# Reading an antibody interface on 7,8-dihydroneopterin aldolase

The surface this antibody Fv covers on 7,8-dihydroneopterin aldolase, from Bacteroidota, has three parts: a loop bearing a histidine and a tyrosine, a hydrophobic stretch beside it, and helices rich in charged side chains.

Target sequence: MLTVHLEDLVFHAHHGVYSGESAVGNSFQVSLSVSYDEENIKLNDLQNVINYEELYNIVKKRMAIPMPLLEEVAESIIRKIRHEYAKIKKVSITILKLNAPIEGIHGKVGITLTKKFD

Starting antibody: VH: QVQLVQSGAEVRKPGASVTVSCKTSGYTFDFAYFVWVRQAPGQGLEWMGVIHLEFGTKYFAQKFKGRVTLTRDTSTSTVFMELSSLRSDDTAIYYCARFSLRLGDDDEFHLSWFWGQGTLVTVSS VL: DIVMTQSPLSLPVTPGEAASISCRSSQSLLYSDGIGLLDWYLQKPGQSPQLLIYLFSNRYTGVPHRFSGSGSGTEFTLKISRVEAEDVGVYYCMQMMGESTFGQGTKVEIK

Predicted complex (target, then binder):
């Protein structure tokens, strides 16, 4: 099982569209892991290696789309990755809101969504 | 087909409260927000607030903060809007609207947006 | 709050003509990658509002192709390429960059 990691990517985004939240955007930290069977590497040359840049572009594009909930953003990213790479066994994504404007909270808050396939 | 059915017309005196219900009928599995919008006679639309059916997350327009209460009953797919301390200028048709937004595998939006029939609330002394 | 200003407030049209409605916001509604956080609604006489255009340029399901939305930053336009009798009603823009606010409405009527 080979896992590709993208860790601690930072995006500025305006999630919460239609929810009445302020127009002021937030910074989000995204971590992604994609796991697949390393047999695909042996059977196919570099064409079947999951490309870090392609994964980053999927995350970037989906984070740029204003969604009502972080769970929906996470689900949409996983679905897109699965659609582009049908041989994936597992995808896990964590989306954390940085610098939450909540008194007494000085950490990150957010969600993790994990999906397994086959 | 998804429909939103609102409770019937109400008449109230100034200082009273009113509750309008909004029920979803039909099949849906998407997460949903319910938005409340009102329209005074001969005037435009005014956004009042929003509640998430599944999570209960709420936001009230600043104009109505302190007077509007939003609640939900997830078992019946119903949301409730209560407006208190009624004034004559609260006479309006009150609409609920349900939406969900999903992004498909093709990077296209899948938005559902349904409106209730409206509920006339009349406030007169 | 973000103030939405529509023009014109009244728009008499002859069927078959093009129509254009503009909406100005008090602050930018442009999101990264050119997405504008603005919807267009139509309220036909005696009916609930209905969505026409969402996120400034996307036609909602079932909306005829004669409707199109465009804009940049603080200026947004709804165009009707060939107005039909069924298009009469009041058109509203609504922003979703924060606490949602509607424009005042543009009443479209047959001349």
């Amino acid at each position: 099982m080979l896992t590709v990691h993208l860790e601690d990517l930072v995006f500025h985004a305006h999630h919460g569209v239609y929810s009445g939240e302020s127009a002021v955007g937030n910074s989000f930290q995204v971590s992604l892991s994609v796991s697949y069977d390393e047999e695909n590497i042996k059977l196919n040359d570099l064409q079947n290696v999951i490309n870090y840049e392609e994964l980053y572009n999927i995350v970037k594009k989906r984070m740029a789309i204003p969604m009502p909930l972080l769970e929906e953003v996470a689900e949409s990213i996983i679905r897109k990755i699965r659609h582009e790479y049908a041989k994936i066994k597992k995808v896990s994504i964590t989306i954390l809101k940085l610098n939450a404007p909540i008194e007494g909270i000085h950490g990150k808050v957010g969600i993790t969504l994990t999906k397994k396939f086959d | 087909q998804v429909q939103l059915v609102q409770s019937g017309a109400e008449v109230r005196k100034p200082g009273a409260s009113v509750t309008v219900s909004c029920k979803t009928s039909g099949y849906t599995f998407d997460f949903a927000y319910f938005v409340w919008v009102r329209q005074a006679p001969g005037q435009g639309l005014e956004w009042m607030g929003v509640i998430h059916l599944e999570f209960g997350t709420k936001y009230f327009a600043q104009k109505f903060k302190g007077r509007v209460t939003l609640t939900r009953d997830t078992s019946t797919s119903t949301v409730f809007m209560e407006l208190s301390s009624l004034r004559s200028d609260d006479t309006a048709i009150y609409y609920c609207a349900r939406f969900s937004l999903r992004l498909g595998d093709d990077d296209e939006f899948h938005l559902s947006w349904f409106w209730g029939q409206g509920t006339l609330v009349t406030v007169s002394s | 709050d973000i103030v939405m200003t529509q023009s014109p407030l009244s728009l008499p049209v002859t069927p078959g003509e093009a129509a254009s409605i503009s909406c100005r916001s008090s602050q930018s509604l442009l999101y990264s990658d050119g997405i504008g956080l603005l919807d267009w609604y139509l309220q036909k006489p005696g009916q609930s509002p209905q969505l026409l255009i969402y996120l400034f340029s996307n036609r909602y399901t079932g909306v005829p192709h004669r409707f199109s939305g465009s804009g940049s930053g603080t200026e947004f336009t709804l165009k009707i390429s060939r107005v039909e009798a069924e298009d009469v009603g009041v058109y509203y823009c609504m922003q979703m960059m924060g606490e949602s606010t509607f424009g005042q409405g543009t009443k479209v009527e047959i001349k």

Numbering runs sequentially along each chain. A script chooses the substitutions, and each design is built from and compared with the best so far, the current lead. Every structure and every shift in affinity described here is a computational estimate, with no measurement behind it.

## Heavy-chain Y33H + L103I + light-chain M96S

Heavy-chain Y33H + L103I + light-chain M96S gives a predicted gain. In CDR-H1, histidine keeps the tyrosine's contacts with target P68 and L69 and adds a hydrogen bond to E72. In CDR-H3, isoleucine still touches target R62 and I65, keeps a backbone hydrogen bond to R79, and also reaches M67. The smaller serine in CDR-L3 retains target Y18 but leaves V17. Any of these could contribute, and all three carry forward.

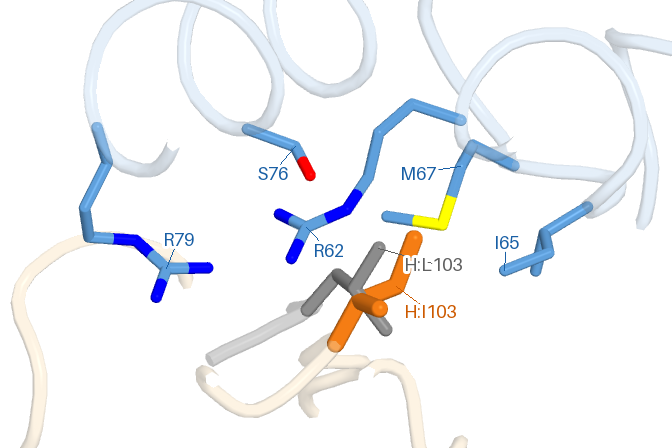
Heavy-chain L103I near target R62, I65, M67 and R79, with the old side chain gray, the new one orange and target residues blue. Only one of the repeated predictions is pictured each time, with dashes for its possible hydrogen bonds; the text follows the consensus of the predictions, so the two can differ.

## Light-chain Y31F

With light-chain Y31F, predicted affinity rises. The CDR-L1 tyrosine lies against target H14 and P66, with a backbone hydrogen bond to H14; phenylalanine gives up that bond and sits against H14 and V24. Nearby, light-chain D33 gains a hydrogen bond to target H14, and light-chain I35 meets target H14 and P66. Removing the hydroxyl may let the whole loop settle more snugly. This becomes the current lead.

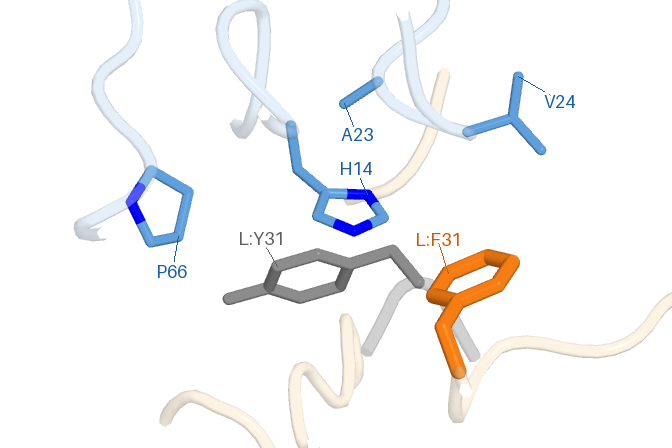
Light-chain Y31F beside target H14, A23, V24 and P66.

## Heavy-chain H52L

Heavy-chain H52L is predicted to bind better. Both side chains touch target L69 from CDR-H2, and a nonpolar leucine is plausibly a better partner for another leucine than polar histidine is. Contacts from heavy-chain T57 to target L69 and from light-chain L37 to target V17 disappear, but the substitution joins the current lead.

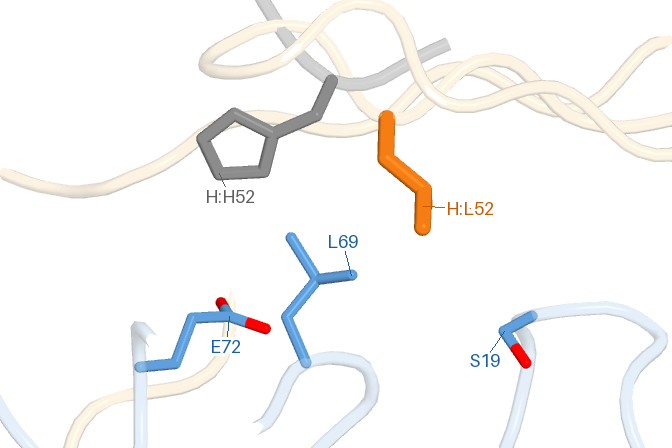
Heavy-chain H52L with target S19, L69 and E72.

## Heavy-chain I103V

Heavy-chain I103V brings a large predicted loss. In the current lead, isoleucine rests on target R62 and I65 and makes backbone hydrogen bonds to R62 and R79. Valine, one carbon smaller, keeps only the I65 contact, while heavy-chain L101 and W113 both leave target Y18. That carbon may help seat much of CDR-H3, and isoleucine stays.

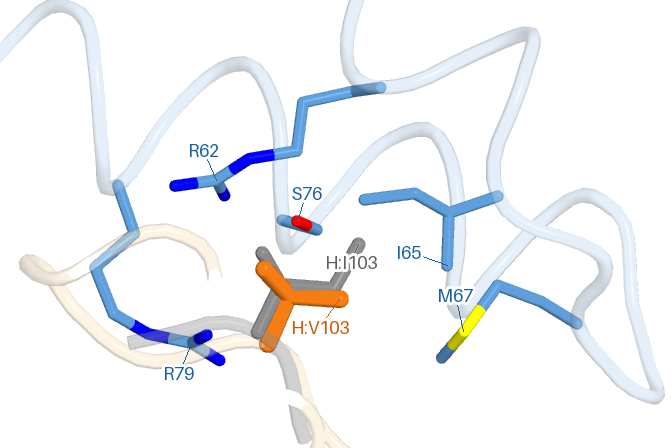
Heavy-chain I103V among target R62, I65, M67 and R79.

## Light-chain I35Y

After light-chain I35Y, predicted affinity falls sharply. The CDR-L1 isoleucine fits against target H14 and P66, where a long aromatic side chain may be too bulky. The model cannot place this design reliably, so crowding remains a guess. The substitution is dropped.

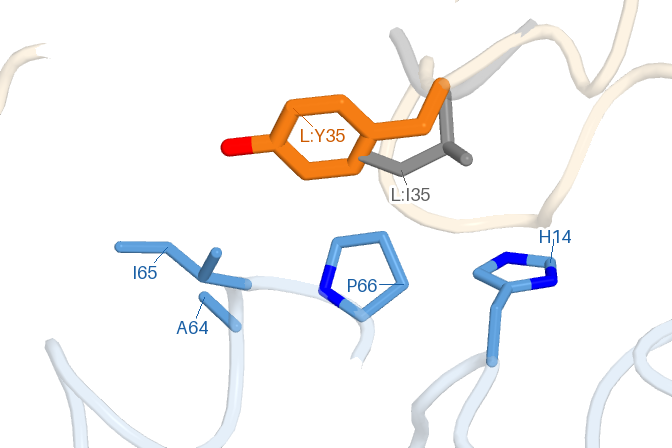
Light-chain I35Y laid onto the earlier design's pose, near target H14, A64, I65 and P66.

## Heavy-chain I103V + light-chain I35Y + S100P

Heavy-chain I103V + light-chain I35Y + S100P is far less likely to bind, by the model, and is set aside. No dependable binding geometry emerges. Both isoleucines touch the target, and each replacement already does badly alone. Light-chain S100, in CDR-L3, has no consistent contact, and the proline's own effect cannot be separated.

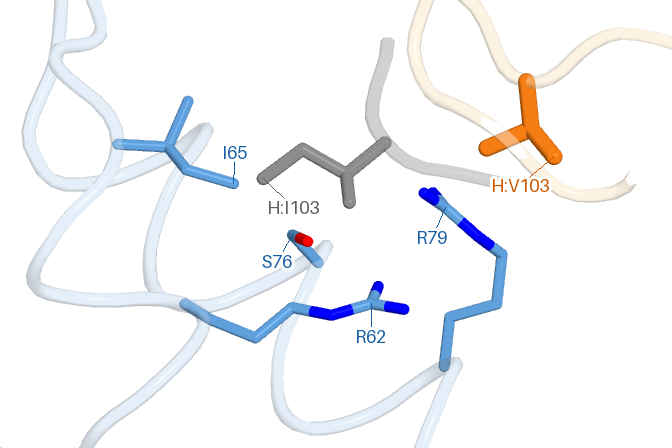
Heavy-chain I103V overlaid on the earlier design's pose, with target R62, I65, S76 and R79.

## Heavy-chain Y59N + F109W + light-chain F31M

For heavy-chain Y59N + F109W + light-chain F31M, predicted affinity decreases greatly. In CDR-H2, asparagine trades contact with target G20 for a hydrogen bond to the S19 backbone. The CDR-H3 tryptophan extends beyond target I65 to I58, K61, R62 and K80, and methionine preserves the contacts with target H14 and V24.

However, the antibody shifts: heavy-chain L101 leaves target Y18 and P68, and heavy-chain I103 loses its backbone bond to target R62. Local gains may come at the expense of overall fit. None of the three is kept.

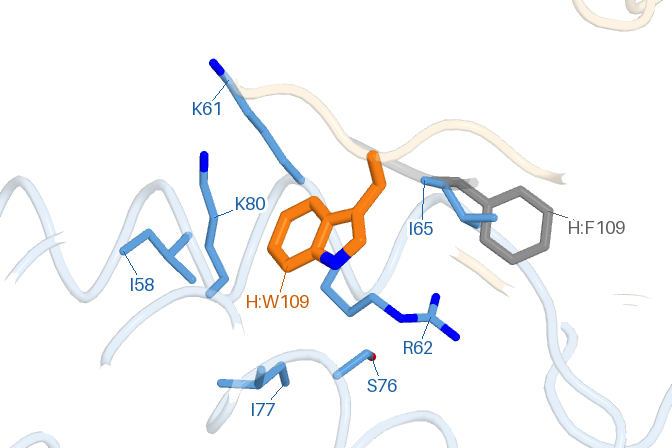
Heavy-chain F109W near target I58, K61, R62, I65 and K80, with the old binder laid onto the new pose.

## Heavy-chain F31H

Heavy-chain F31H is predicted to bind much worse. The CDR-H1 phenylalanine lies along target E72 and E75, whereas histidine finds no lasting contact. Heavy-chain F55 also loses target L69. Glutamate has a hydrocarbon stem beneath its charge, which may explain why a nonpolar ring suits this acidic patch. Phenylalanine stays.

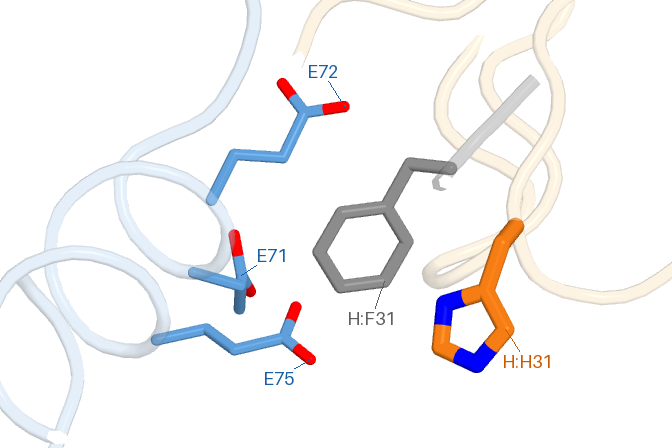
Heavy-chain F31H beside target E71, E72 and E75.

## Heavy-chain G104I

Heavy-chain G104I produces a steep predicted loss. Glycine makes a backbone hydrogen bond to target R62; isoleucine loses it and only grazes R79. The antibody moves, and heavy-chain H33 no longer bonds to target E72. CDR-H3 probably needs the small size or backbone freedom of glycine, which is retained.

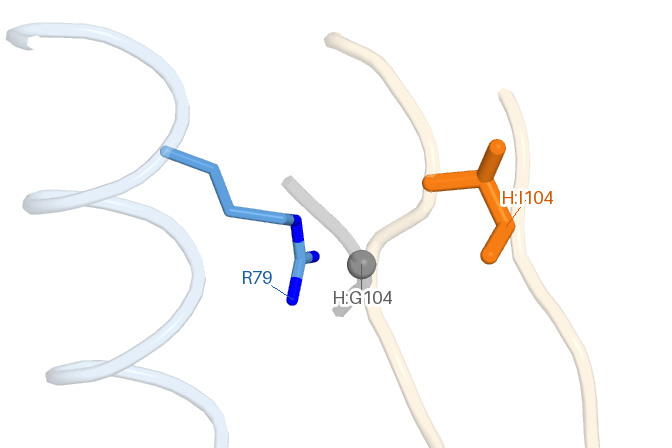
Heavy-chain G104I near target R79, with the old binder superimposed on the new pose.

## Light-chain L30Q

With light-chain L30Q, predicted affinity decreases. Neither residue at this CDR-L1 position consistently touches the target, so direct contacts do not explain the result. Farther away, heavy-chain F55 leaves target L69 and heavy-chain I103 loses its bond to target R62, suggesting an indirect effect. The current lead is unchanged.

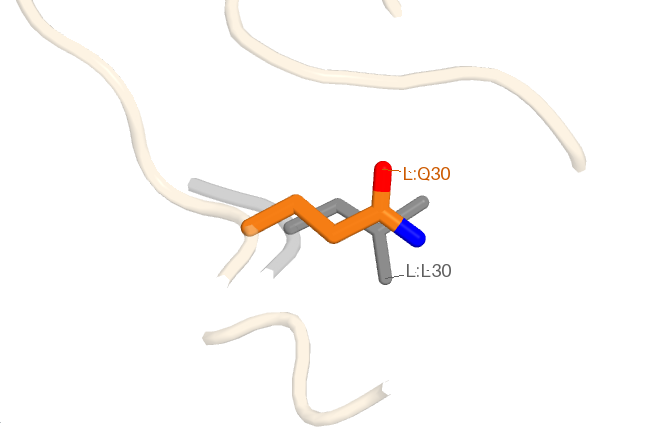
Light-chain L30Q, with no target residue close enough to draw.

## Heavy-chain D30K

Heavy-chain D30K makes the antibody much less likely to bind, by the model. It reverses a charge in CDR-H1, but the aspartate has no stable target contact and the new complex is too uncertain to interpret. Contacts offer no explanation, and aspartate remains.

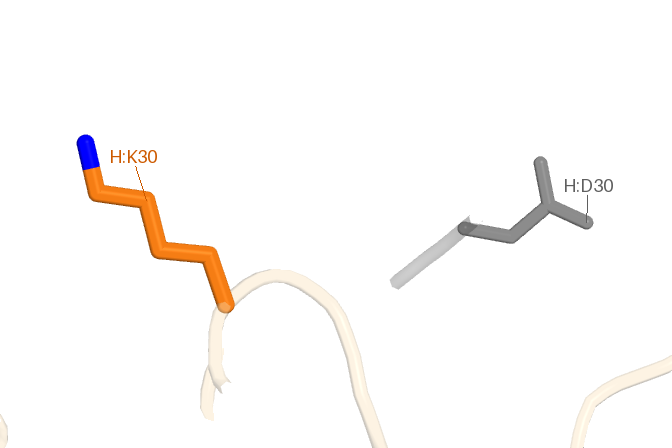
Heavy-chain D30K laid onto the earlier design's pose, with no target residue near enough to show.

## Heavy-chain F55Y + Y59F + light-chain I35F

Heavy-chain F55Y + Y59F + light-chain I35F gives a large predicted loss. In CDR-H2, the new tyrosine keeps target L69 and E71, while the new phenylalanine adds target S19 and E21 to G20. Light-chain F35 retains target P66 but exchanges H14 for I65. Losing that histidine contact may matter, as may the vanished bond from heavy-chain I103 to target R62, but this design cannot apportion blame. It is discarded.

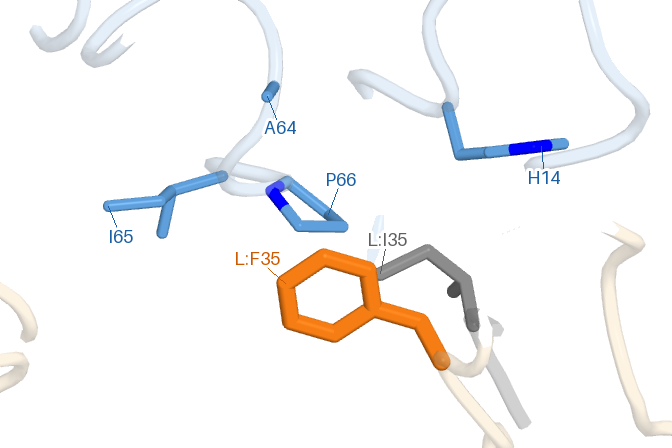
Light-chain I35F with target H14, A64, I65 and P66.

## Heavy-chain R102D + I103N + light-chain D33N

Heavy-chain R102D + I103N + light-chain D33N is predicted to bind far worse. Heavy-chain position 102 has no persistent contact before or after. Heavy-chain N103 abandons target R62, I65 and R79 for K80 and H83, and light-chain N33 only brushes target H14, where aspartate makes a hydrogen bond. The antibody docks differently, perhaps partly because a hydrophobic anchor has become polar. The current lead stands.

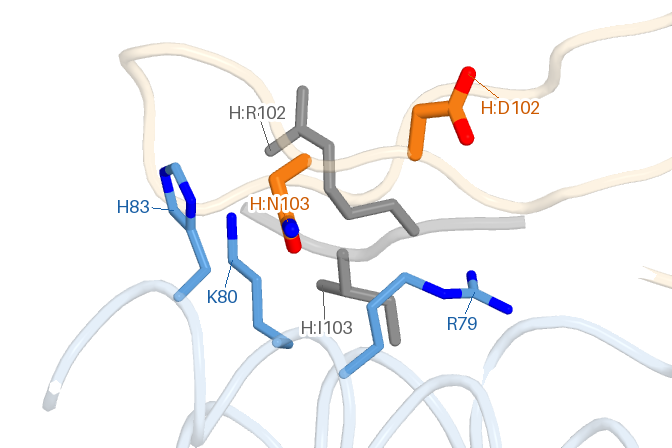
Heavy-chain R102D + I103N near target R79, K80 and H83, with the old binder laid onto the new pose.

## Heavy-chain Y59F

With heavy-chain Y59F alone, predicted affinity falls steeply. Tyrosine touches target G20, and removing its hydroxyl leaves the model unsure where the antibody sits. That hydroxyl has no hydrogen bond to the target in the current lead, so the contacts leave this sensitivity unexplained. Tyrosine is kept.

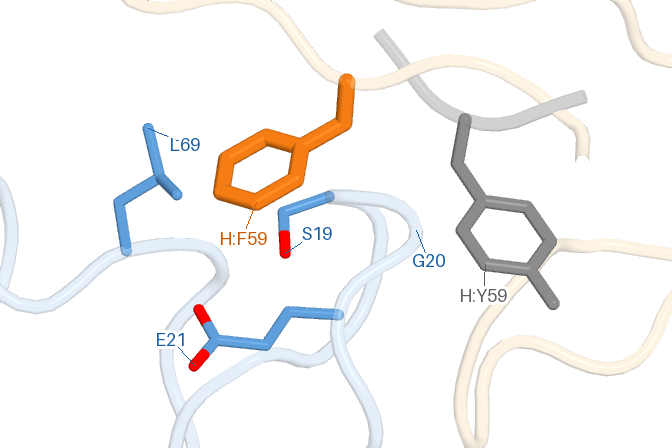
Heavy-chain Y59F beside target S19, G20, E21 and L69.

## Heavy-chain L52I

Heavy-chain L52I leads to a major predicted loss. Leucine rests against target L69, whereas isoleucine only skims S19 and L69, and neighbouring heavy-chain F55 also loses target L69. The two isomers are similarly hydrophobic, so shape is the likely issue: isoleucine branches closer to the backbone. Leucine stays.

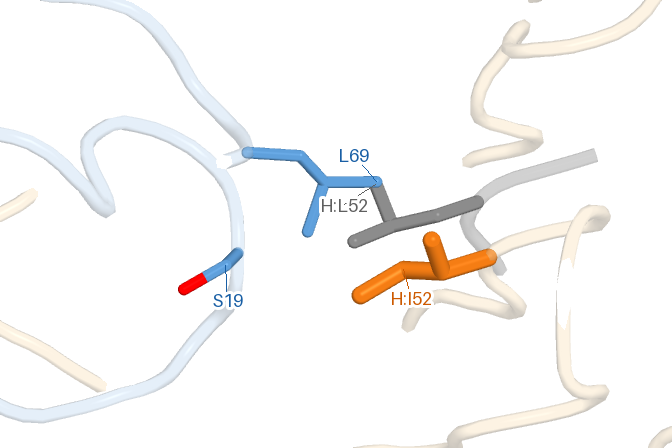
Heavy-chain L52I with target S19 and L69.

## Heavy-chain I103L

Heavy-chain I103L, which restores the starting residue, is predicted to bind much worse. Isoleucine engages target R62, I65 and R79, but the leucine design has no trustworthy placement. Leucine does make contacts in the starting antibody, so the strength of this apparent shape preference may depend on the other substitutions. Isoleucine is retained.

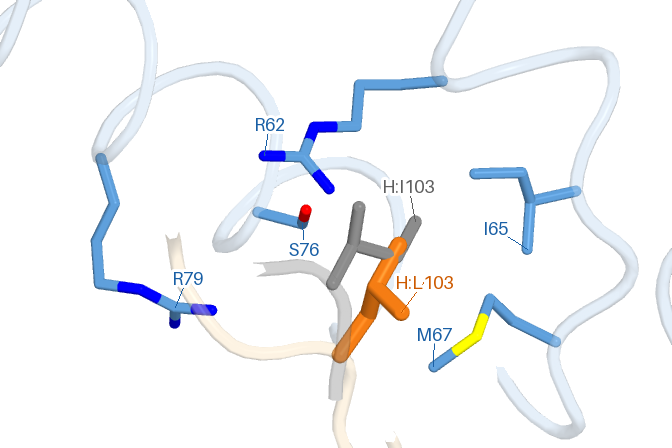
Heavy-chain I103L among target R62, I65, M67 and R79.

## Heavy-chain D105L

After heavy-chain D105L, predicted affinity decreases sharply. The CDR-H3 aspartate has a backbone hydrogen bond to target K80 and another hydrogen bond to H83. Leucine touches target R79, K80 and H83 but makes neither bond, and heavy-chain H33 loses its bond to target E72. This basic patch seems to prefer an acidic partner, and the substitution is not kept.

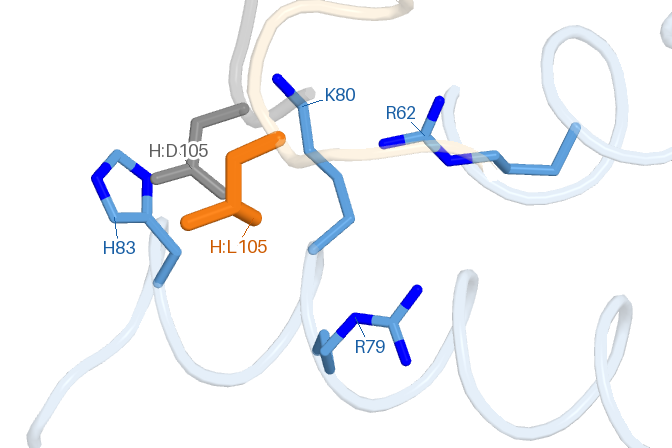
Heavy-chain D105L near target R62, R79, K80 and H83.

## The final design

The best design carries heavy-chain Y33H + H52L + L103I + light-chain Y31F + M96S. It is predicted to bind far better than the starting antibody, with moderate confidence in the modelled interface.

Final antibody: VH: QVQLVQSGAEVRKPGASVTVSCKTSGYTFDFAHFVWVRQAPGQGLEWMGVILLEFGTKYFAQKFKGRVTLTRDTSTSTVFMELSSLRSDDTAIYYCARFSLRIGDDDEFHLSWFWGQGTLVTVSS VL: DIVMTQSPLSLPVTPGEAASISCRSSQSLLFSDGIGLLDWYLQKPGQSPQLLIYLFSNRYTGVPHRFSGSGSGTEFTLKISRVEAEDVGVYYCMQSMGESTFGQGTKVEIK

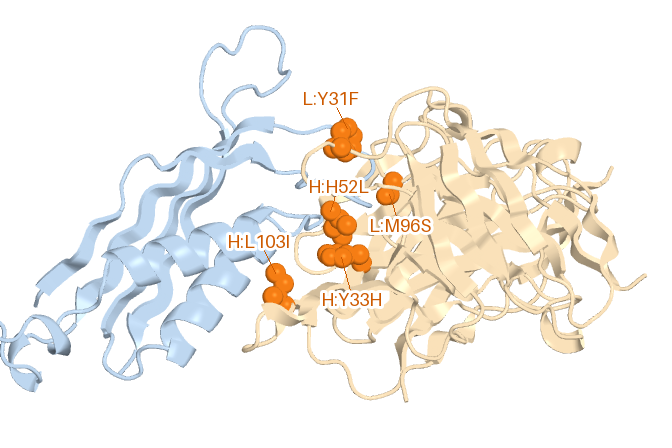
The whole final complex, with the target pale blue, the binder pale orange and side chains that differ from the start as orange spheres.

## What this target wants from a binder

Along the target's basic helices, the predictions favor a precisely shaped, partly acidic CDR-H3. Heavy-chain I103 fits against target R62 and I65, heavy-chain G104 supplies a backbone bond to target R62, and heavy-chain D105 bonds to target K80 and H83. Heavy-chain D107, never varied, forms salt bridges with target K61, R62 and K80.

Around target L69 and E72, they favor leucine at heavy-chain 52 and phenylalanine at heavy-chain 31. Heavy-chain H33 adds a hydrogen bond, although its benefit, like that of light-chain S96, is never isolated.

On the target loop, they favor light-chain F31 and I35 against target H14, with light-chain D33 providing a hydrogen bond, and heavy-chain Y59 beside target G20. Target Y18 sits among largely nonpolar side chains, including heavy-chain F99, L101 and W113, and bonds to light-chain D39; none of these four is varied.

The predictions argue against adding bulk at heavy-chain 104, placing aromatic rings at light-chain 35, or trading the hydrogen bonds of heavy-chain 105 for hydrophobic contact. They also discourage treating leucine, isoleucine and valine as interchangeable, or assuming that a loop residue is free to change because it does not touch the target.